The starting design is an antibody Fv directed at the ribonuclease VapC. Nothing here comes from an assay: structures and effects on binding are all predicted.

Target: MSVVVLDTDVASALLRRRVSGVLSEALAESIPAITFVTVGELTKWTLVRRWGPRRLDNLKIFMASMLVLPYDQRVAAQWGELQAYAQLRGRPRPVNDSWIAACCLVRDLPLATFNTRDYLDFAEHEGLDLLATT

Starting design: VH: EVQLVQSGAEVKKPGSSVKVSCKASGGSFSPFRFSWVRQAPGQGLEWMGVIRPKYGTIDYAQKFQGRVTITADESTSTAYMELSSLRSEDTAVYYCARFGSDYSPSNLGYWGQGTLVTVSS VL: NFMLTQPHSVSESPGKTVTISCTRSSGNIGVRYVQWYQQRPGSAPTTVIYRNNERPSGVPDRFSGSIDSSSNSASLTISGLKTEDEADYYCQSSDSNHRGAVFGGGTKLTVL

The predicted pose of the binder on its target:
């Protein structure tokens, strides 16, 4: 089985058991991973939405079942390149999308996302692999 | 536009090795995956292996594991494939191809012209 | 891990429509994007369909691609056949680790 990196929206949908169709079957054949960015974004939402203890425990169990890709200096350098090259192309990309892409690229791992259009510039220019979603 | 230019045809004896080069121009080299695909006379396309030069990640098809070595030189934007212990059934056209065309990282959108390797005694 | 199976040959008359199938042996065909390549004698393959049903610039709209999950297959359909369409056609998906490729066995299209 191979590793597939989930963006935050896919990870959130998986947590809530709302992934279906082609993506659900692809994830069943794979080892799911999330990035440190997704950990941060989910942590933010638990606080904004004021989650109770049971939901927090469920999230903790869910994240413990996931491979979590850390930040390191290789990822940071890759992030800087992605940001710079996107800006020089006239298509600057969001900070967090760029962190997720950098985590994928340095490890040569595909990304699962509901919003492939948000990552197409990285796919075209930096070789980011996007998993089929439809 | 991206172009992949391969080294010329070779005639080899059984038991020897061959090393084919693939020089990329007209686009970025290091962040993309470069694949080697061969085609024996009258046969289909057969994937051999892949390298992503920027990260040095390499994968080989199981059939060629132990006989094939894929390398890249970023300073010359050139990928290489070396096949050892050649046999007559290794007679084929060897293509290099780059993944990542048309917003599709799984699409081999750029192909070299092919390199005929003939293995005969 | 999986294989892609194509018919060895298909033939049809100019102006007609042909469909070339590509059946996946295990796992769901839809979990990996399917590409289709055209190869004329003596030439390298060129992409005619990527991401299941998209055409590169310059490929006529009479080339189309589709996925059928129930038969676990992809299809290349060429309508309004022309003699210039006579070629070998290969389907391809990413391999199990997403870094390499799996090719179908190829289909020789003859236009009579």
């Amino acid at each position: 089985m191979s590793v597939v990196v989930l963006d935050t929206d896919v990870a959130s949908a998986l947590l809530r058991r709302r992934v279906s169709g082609v993506l659900s079957e692809a994830l069943a054949e794979s080892i799911p991973a999330i990035t440190f960015v997704t950990v941060g974004e989910l942590t933010k939402w638990t606080l904004v939405r004021r989650w109770g203890p049971r939901r927090l425990d469920n999230l903790k169990i869910f994240m413990a079942s996931m491979l979590v890709l850390p930040y390191d200096q290789r990822v940071a350098a890759q992030w800087g390149e992605l940001q710079a090259y996107a800006q020089l192309r006239g298509r600057p990309r969001p900070v967090n999308d760029s962190w997720i892409a950098a985590c994928c690229l340095v490890r040569d791992l595909p990304l699962a996302t509901f919003n492939t259009r948000d990552y197409l510039d990285f796919a075209e220019h930096e070789g980011l692999d996007l998993l089929a979603t439809t | 536009e991206v172009q992949l230019v391969q080294s010329g045809a070779e005639v080899k004896k059984p038991g020897s090795s061959v090393k084919v080069s693939c020089k990329a121009s007209g686009g970025s080299f290091s962040p993309f995956r470069f694949s080697w695909v061969r085609q024996a006379p009258g046969q289909g396309l057969e994937w051999m292996g892949v390298i992503r030069p920027k990260y040095g990640t390499i994968d080989y098809a199981q059939k060629f594991q132990g006989r094939v070595t894929i390398t890249a030189d970023e300073s010359t934007s050139t990928a290489y494939m070396e096949l050892s212990s050649l046999r007559s059934e290794d007679t084929a056209v060897y293509y290099c191809a780059r993944f990542g065309s048309d917003y599709s990282p799984s699409n081999l959108g750029y192909w070299g012209q092919g390199t005929l390797v003939t293995v005969s005694s | 891990n999986f294989m892609l199976t194509q018919p060895h040959s298909v033939s049809e008359s100019p102006g007609k429509t042909v469909t070339i199938s590509c059946t996946r042996s295990s796992g769901n065909i839809g979990v990996r994007y399917v590409q289709w390549y055209q190869q004329r004698p003596g030439s390298a393959p060129t992409t005619v369909i990527y991401r299941n049903n998209e055409r590169p610039s310059g490929v006529p709209d009479r080339f189309s691609g589709s996925i059928d999950s129930s038969s676990n297959s992809a299809s290349l359909t060429i309508s309004g056949l022309k003699t210039e369409d006579e070629a070998d056609y290969y389907c391809q998906s990413s391999d199990s680790n997403h870094r390499g490729a799996v090719f179908g066995g190829g289909t020789k299209l003859t236009v009579l």

Numbering runs sequentially along each chain, not by an antibody scheme. Binder residues carry VH or VL, and unprefixed residues belong to the target.

VH sits over an acidic patch. VH R33 forms a salt bridge with D129, VH R52 with D108 and D129, and VH K54 with E81. Nearby, VH F32 lies against E124, H125 and G127, VH Y55 against L105 and V106, and VH Y103 against L120 and E124. VL R99 also pairs with D108, VL H98 rests on P110, and CDR-L1 meets the helix bearing E25 and E29.

## Mutant 1

Change: VH R33->L. Predicted effect on the binder's hold on the target: looser. This CDR-H1 arginine pairs with D129, which leucine cannot do. The leucine's placement is uncertain, but lost charge is the likely cause. The start remains the running best.

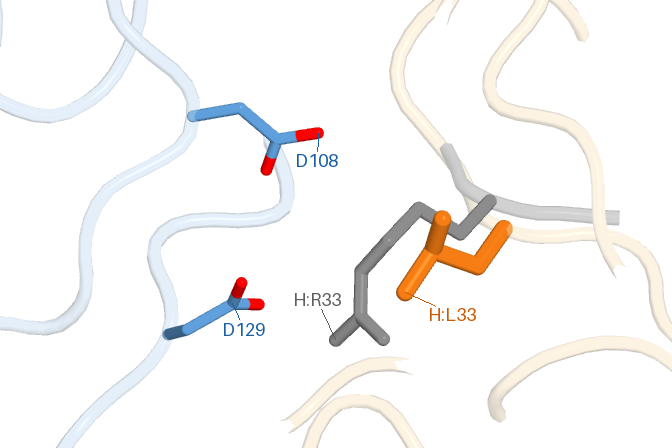
VH R33->L near D108 and D129, with the old side chain gray, the new one orange and target residues blue. The close-ups each come from a single predicted structure, whose polar contacts are dashed; a bond that most other predictions lack is treated as absent in the text.

## Mutant 2

Modeling suggests that, upon VH P31->S, the binder gains affinity. Serine rests against E126 as proline does. Elsewhere, VL R32 gains a salt bridge to E29, VH T57 loses its hydrogen bond to D108, and VH Y103 now bonds to E124 through its backbone. Removing proline may let CDR-H1 settle more comfortably. The swap is kept.

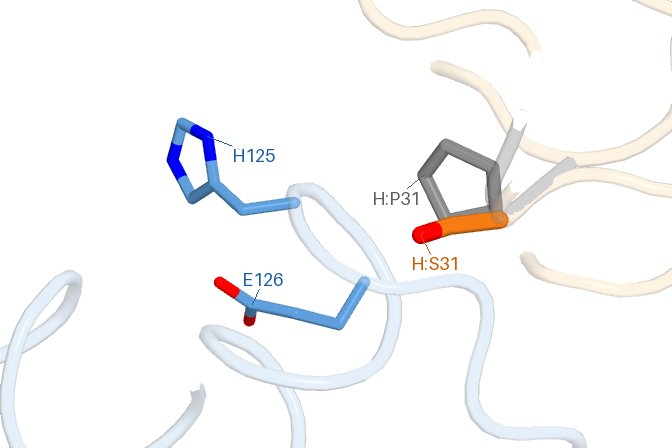
VH P31->S beside H125 and E126.

## Mutant 3

Predicted binding verdict, VH F32->L: steady. Leucine only grazes the E124 to G127 stretch where the ring sits, and VL R24 and VL R32 lose their salt bridges to E29. The contacts do not explain why this costs so little. The swap is not kept.

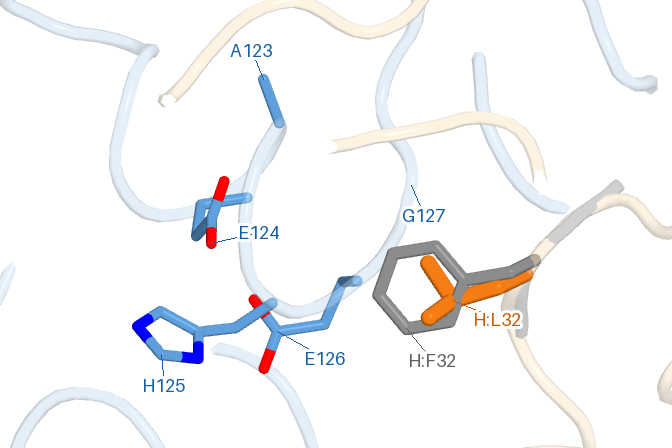
VH F32->L along the stretch from A123 to G127.

## Mutant 4

Flagging VH S101->D/VL R99->K: predicted to be far looser than the running best. Lysine still touches D108 but lacks arginine's salt bridge and its hydrogen bond to that residue's backbone. Aspartate, like serine, only brushes E124, though it brings like charges together. VH R33 and VH R52 also lose D129. Either swap could be responsible, and both are dropped.

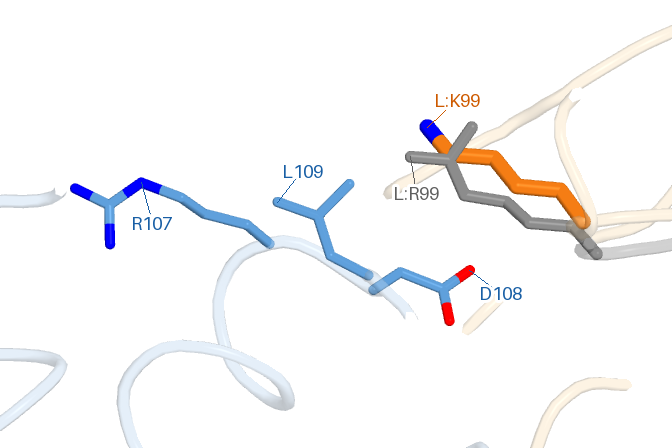
VL R99->K beside R107, D108 and L109.

## Mutant 5

Trying VL S96->N; binding holds steady, per model. This CDR-L3 residue hydrogen-bonds to S2 through its backbone before and after, which probably explains the tolerance. VL R32 loses its salt bridge to E29 without evident cost. Serine stays.

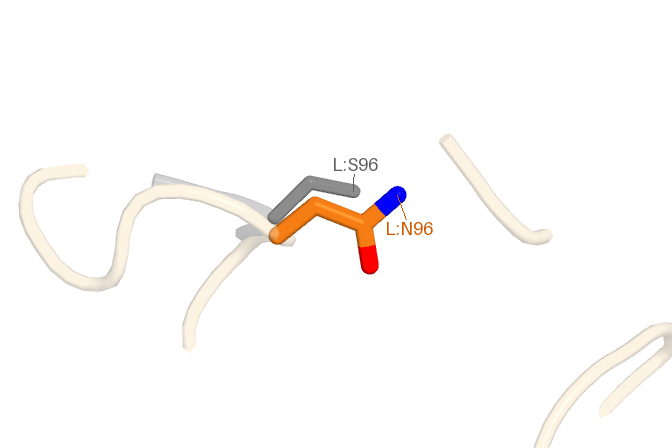
VL S96->N, with no target residue near enough to draw.

## Mutant 6

Due to VH R33->N, the modelled interaction is severely undermined. Asparagine gives up the D129 salt bridge and merely skims D108. VH R52 loses D129 too, while VH F32 slips off E124 and VH Y55 off L105. With both greasy and neutral polar replacements faring worse, arginine's charge and reach appear to matter, and it stays.

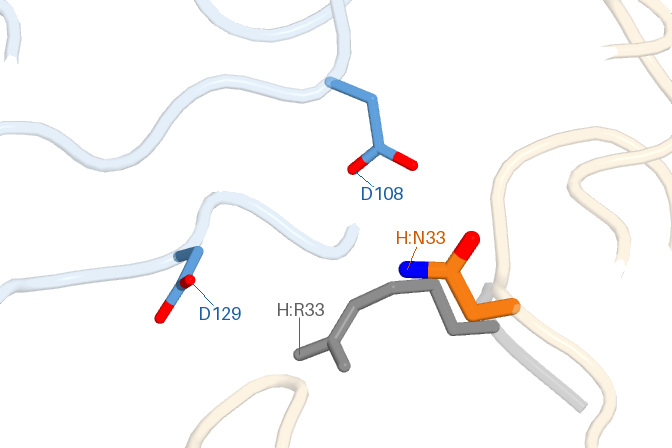
VH R33->N near D108 and D129.

## Mutant 7

Change: VH Y103->E. Predicted effect on the binder's hold: looser. This CDR-H3 position trades its packing against L120 and E124, and its backbone bond to E124, for contact with L130. VH R52 also loses D129. Glutamate probably suits this mixed hydrophobic and acidic surface poorly. The swap is dropped.

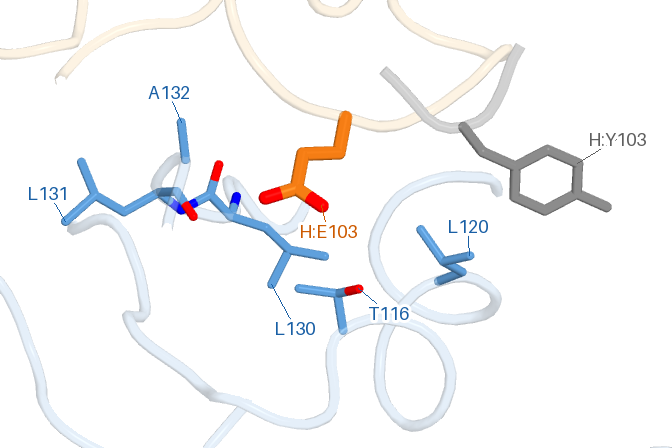
VH Y103->E near T116, L120 and L130 to A132, with the old binder overlaid on the new pose.

## Mutant 8

Modeling suggests that, upon VH S101->G, the binder gains affinity. Both residues make only glancing contact with E124, so the contacts offer no explanation. Glycine may permit a more favorable CDR-H3 backbone shape. This becomes the running best.

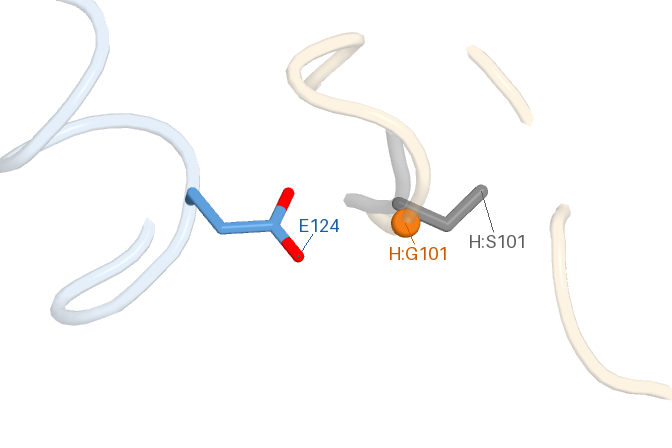
VH S101->G beside E124.

## Mutant 9

Predicted binding verdict, VH P105->G/VL N97->S: improved. Glycine gives up proline's packing against A123, L128 and D129, keeping only a faint touch on D129. However, VH Y103 exchanges its backbone bond to E124 for packing and a backbone-to-backbone hydrogen bond with L130, and VH R33 adds a salt bridge to D108. VL 97 just grazes S2 either way. A more flexible CDR-H3 could explain the gain, but neither swap is tested alone. Both carry forward.

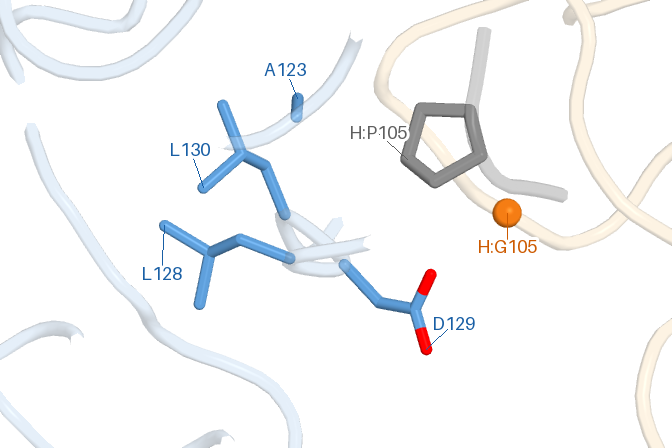
VH P105->G near A123, L128, D129 and L130.

## Mutant 10

Flagging VL S97->Q/VL H98->L: expected to be far looser than the running best. Glutamine only brushes M1 and S2, while leucine loses histidine's seat on P110 and finds no stable partner. VL R99 also loses its hydrogen bond to the D108 backbone. CDR-L3 seems unsettled, though the swaps' effects cannot be separated. Neither is kept.

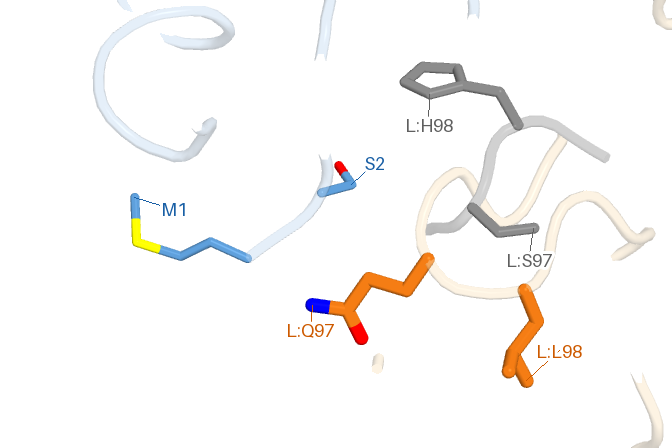
VL S97->Q/VL H98->L near M1 and S2, with the old binder overlaid on the new pose.

## Mutant 11

Trying VL S97->L; binding drops sharply, per model. Where serine hardly meets S2, leucine presses against M1. Meanwhile VL H98 leaves P110, and the salt bridges from VH R33 to D108 and VH R52 to D129 break. Bulk at this edge may push the binder off more valuable contacts. Serine stays.

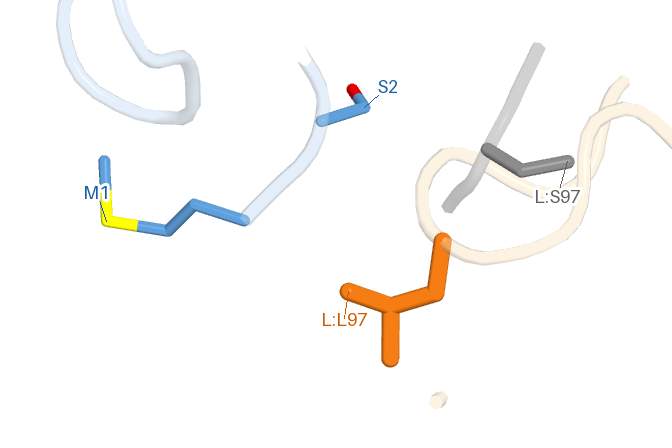
VL S97->L beside M1 and S2.

## Mutant 12

Due to VH G105->P/VL H98->F, the modelled interaction is undermined. Both new residues touch more of the target: proline rests on D129, and phenylalanine reaches V4 and L131 as well as P110. Yet VH Y103 returns from L130 to E124, and VH R33 loses D108. This reversal of mutant 9's rearrangement points toward proline, though phenylalanine may contribute. Both are dropped.

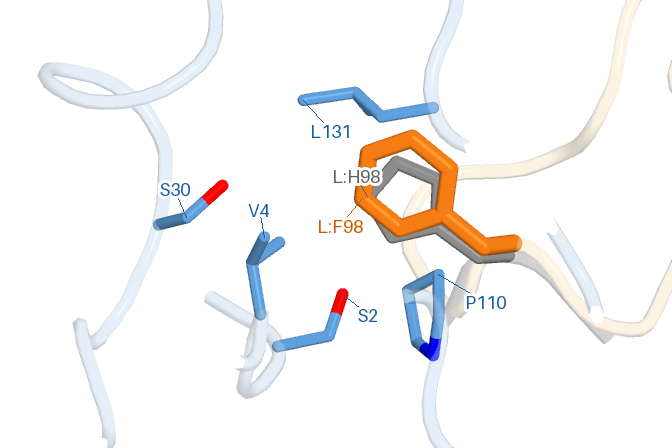
VL H98->F among S2, V4, S30, P110 and L131.

## Mutant 13

Change: VH Y103->D/VL Y33->H. Predicted effect on the binder's hold: looser. Aspartate loses L120 and L130, backbone bond included, and only skims A123. In CDR-L1, histidine keeps tyrosine's contact with A132. The VH swap is the likelier cause, echoing mutant 7, but is not isolated. The running best stands.

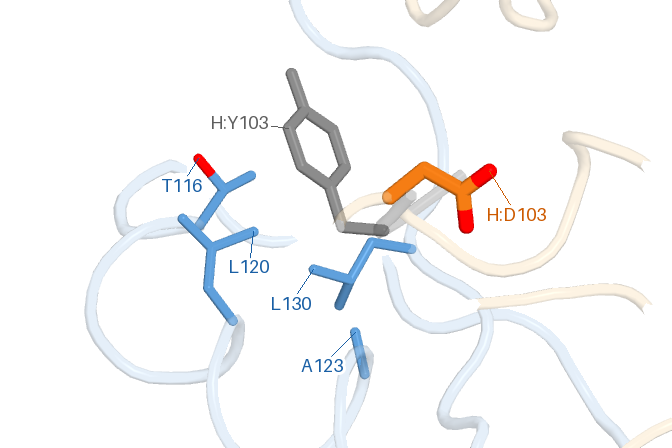
VH Y103->D near T116, L120, A123 and L130.

## Mutant 14

Modeling suggests that, upon VH Y103->A/VL G30->N, the binder loses affinity. Alanine keeps the packing and backbone bond with L130 but no longer reaches L120. Asparagine settles against V22, which glycine only brushes. Losing the ring's cover over L120 plausibly matters, although the VL swap could share the blame. Neither is kept.

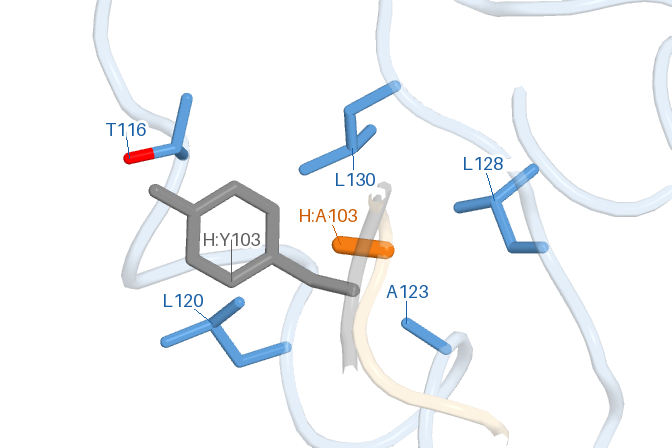
VH Y103->A near T116, L120, A123, L128 and L130.

## Mutant 15

Predicted binding verdict, VH F32->Q: greatly worsened. Glutamine replaces ring packing against H125 and G127 with a hydrogen bond to the H125 backbone. VH S31 leaves E126, and VH R52 loses its D108 packing and D129 salt bridge. New contacts, such as VH Y55 with R74, do not compensate. Since leucine is tolerated in an earlier background, hydrophobic character may matter more than the ring itself. Phenylalanine stays.

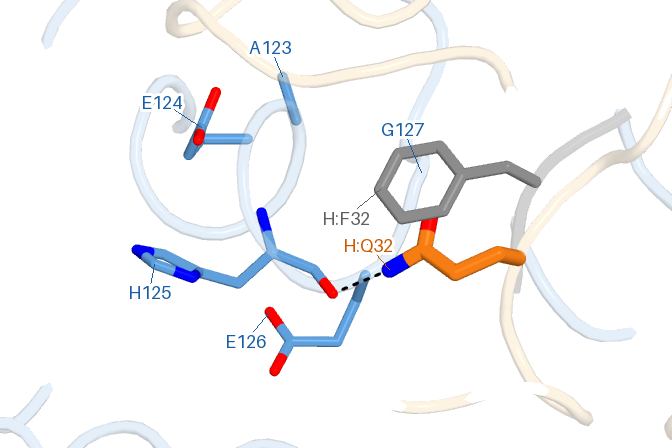
VH F32->Q along the stretch from A123 to G127.

## Overall best

Mutant 9 is the best design, carrying VH P31->S/VH S101->G/VH P105->G/VL N97->S. It is predicted to bind far better than the start, and its interface is modelled with confidence.

Final design: VH: EVQLVQSGAEVKKPGSSVKVSCKASGGSFSSFRFSWVRQAPGQGLEWMGVIRPKYGTIDYAQKFQGRVTITADESTSTAYMELSSLRSEDTAVYYCARFGGDYSGSNLGYWGQGTLVTVSS VL: NFMLTQPHSVSESPGKTVTISCTRSSGNIGVRYVQWYQQRPGSAPTTVIYRNNERPSGVPDRFSGSIDSSSNSASLTISGLKTEDEADYYCQSSDSSHRGAVFGGGTKLTVL

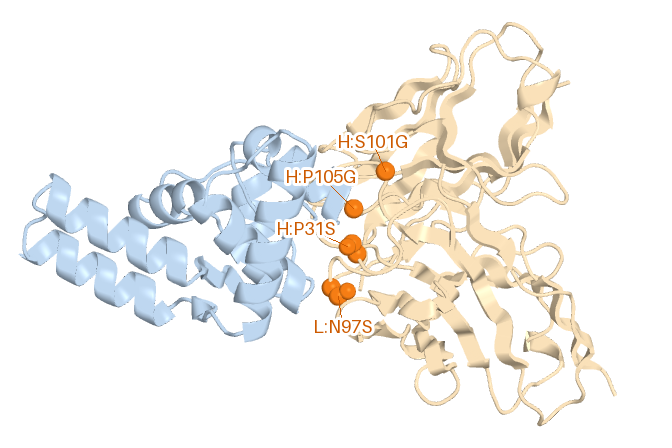
The final complex, with the target pale blue, the binder pale orange and side chains that differ from the start as orange spheres.

## What VapC wants

The predictions favor arginines at VH 33, VH 52 and VL 99 around the acidic D108 and D129, flanked by a hydrophobic side chain at VH 32 and a tyrosine at VH 103 that covers L120 while its backbone pairs with L130. VH K54, VH Y55 and the CDR-L1 contacts with E25 and E29 persist, but are not varied.

Small residues are favored beside these anchors: serine at VH 31, glycine at VH 101 and, on evidence from paired swaps, glycine at VH 105 and serine at VL 97. Histidine at VL 98 is likewise preferred only in paired comparisons.

The predictions argue against neutralizing VH 33, making VH 32 polar, adding acids to CDR-H3 or enlarging VL 97. A new local contact is unlikely to pay if it disturbs the salt bridges to D108 and D129.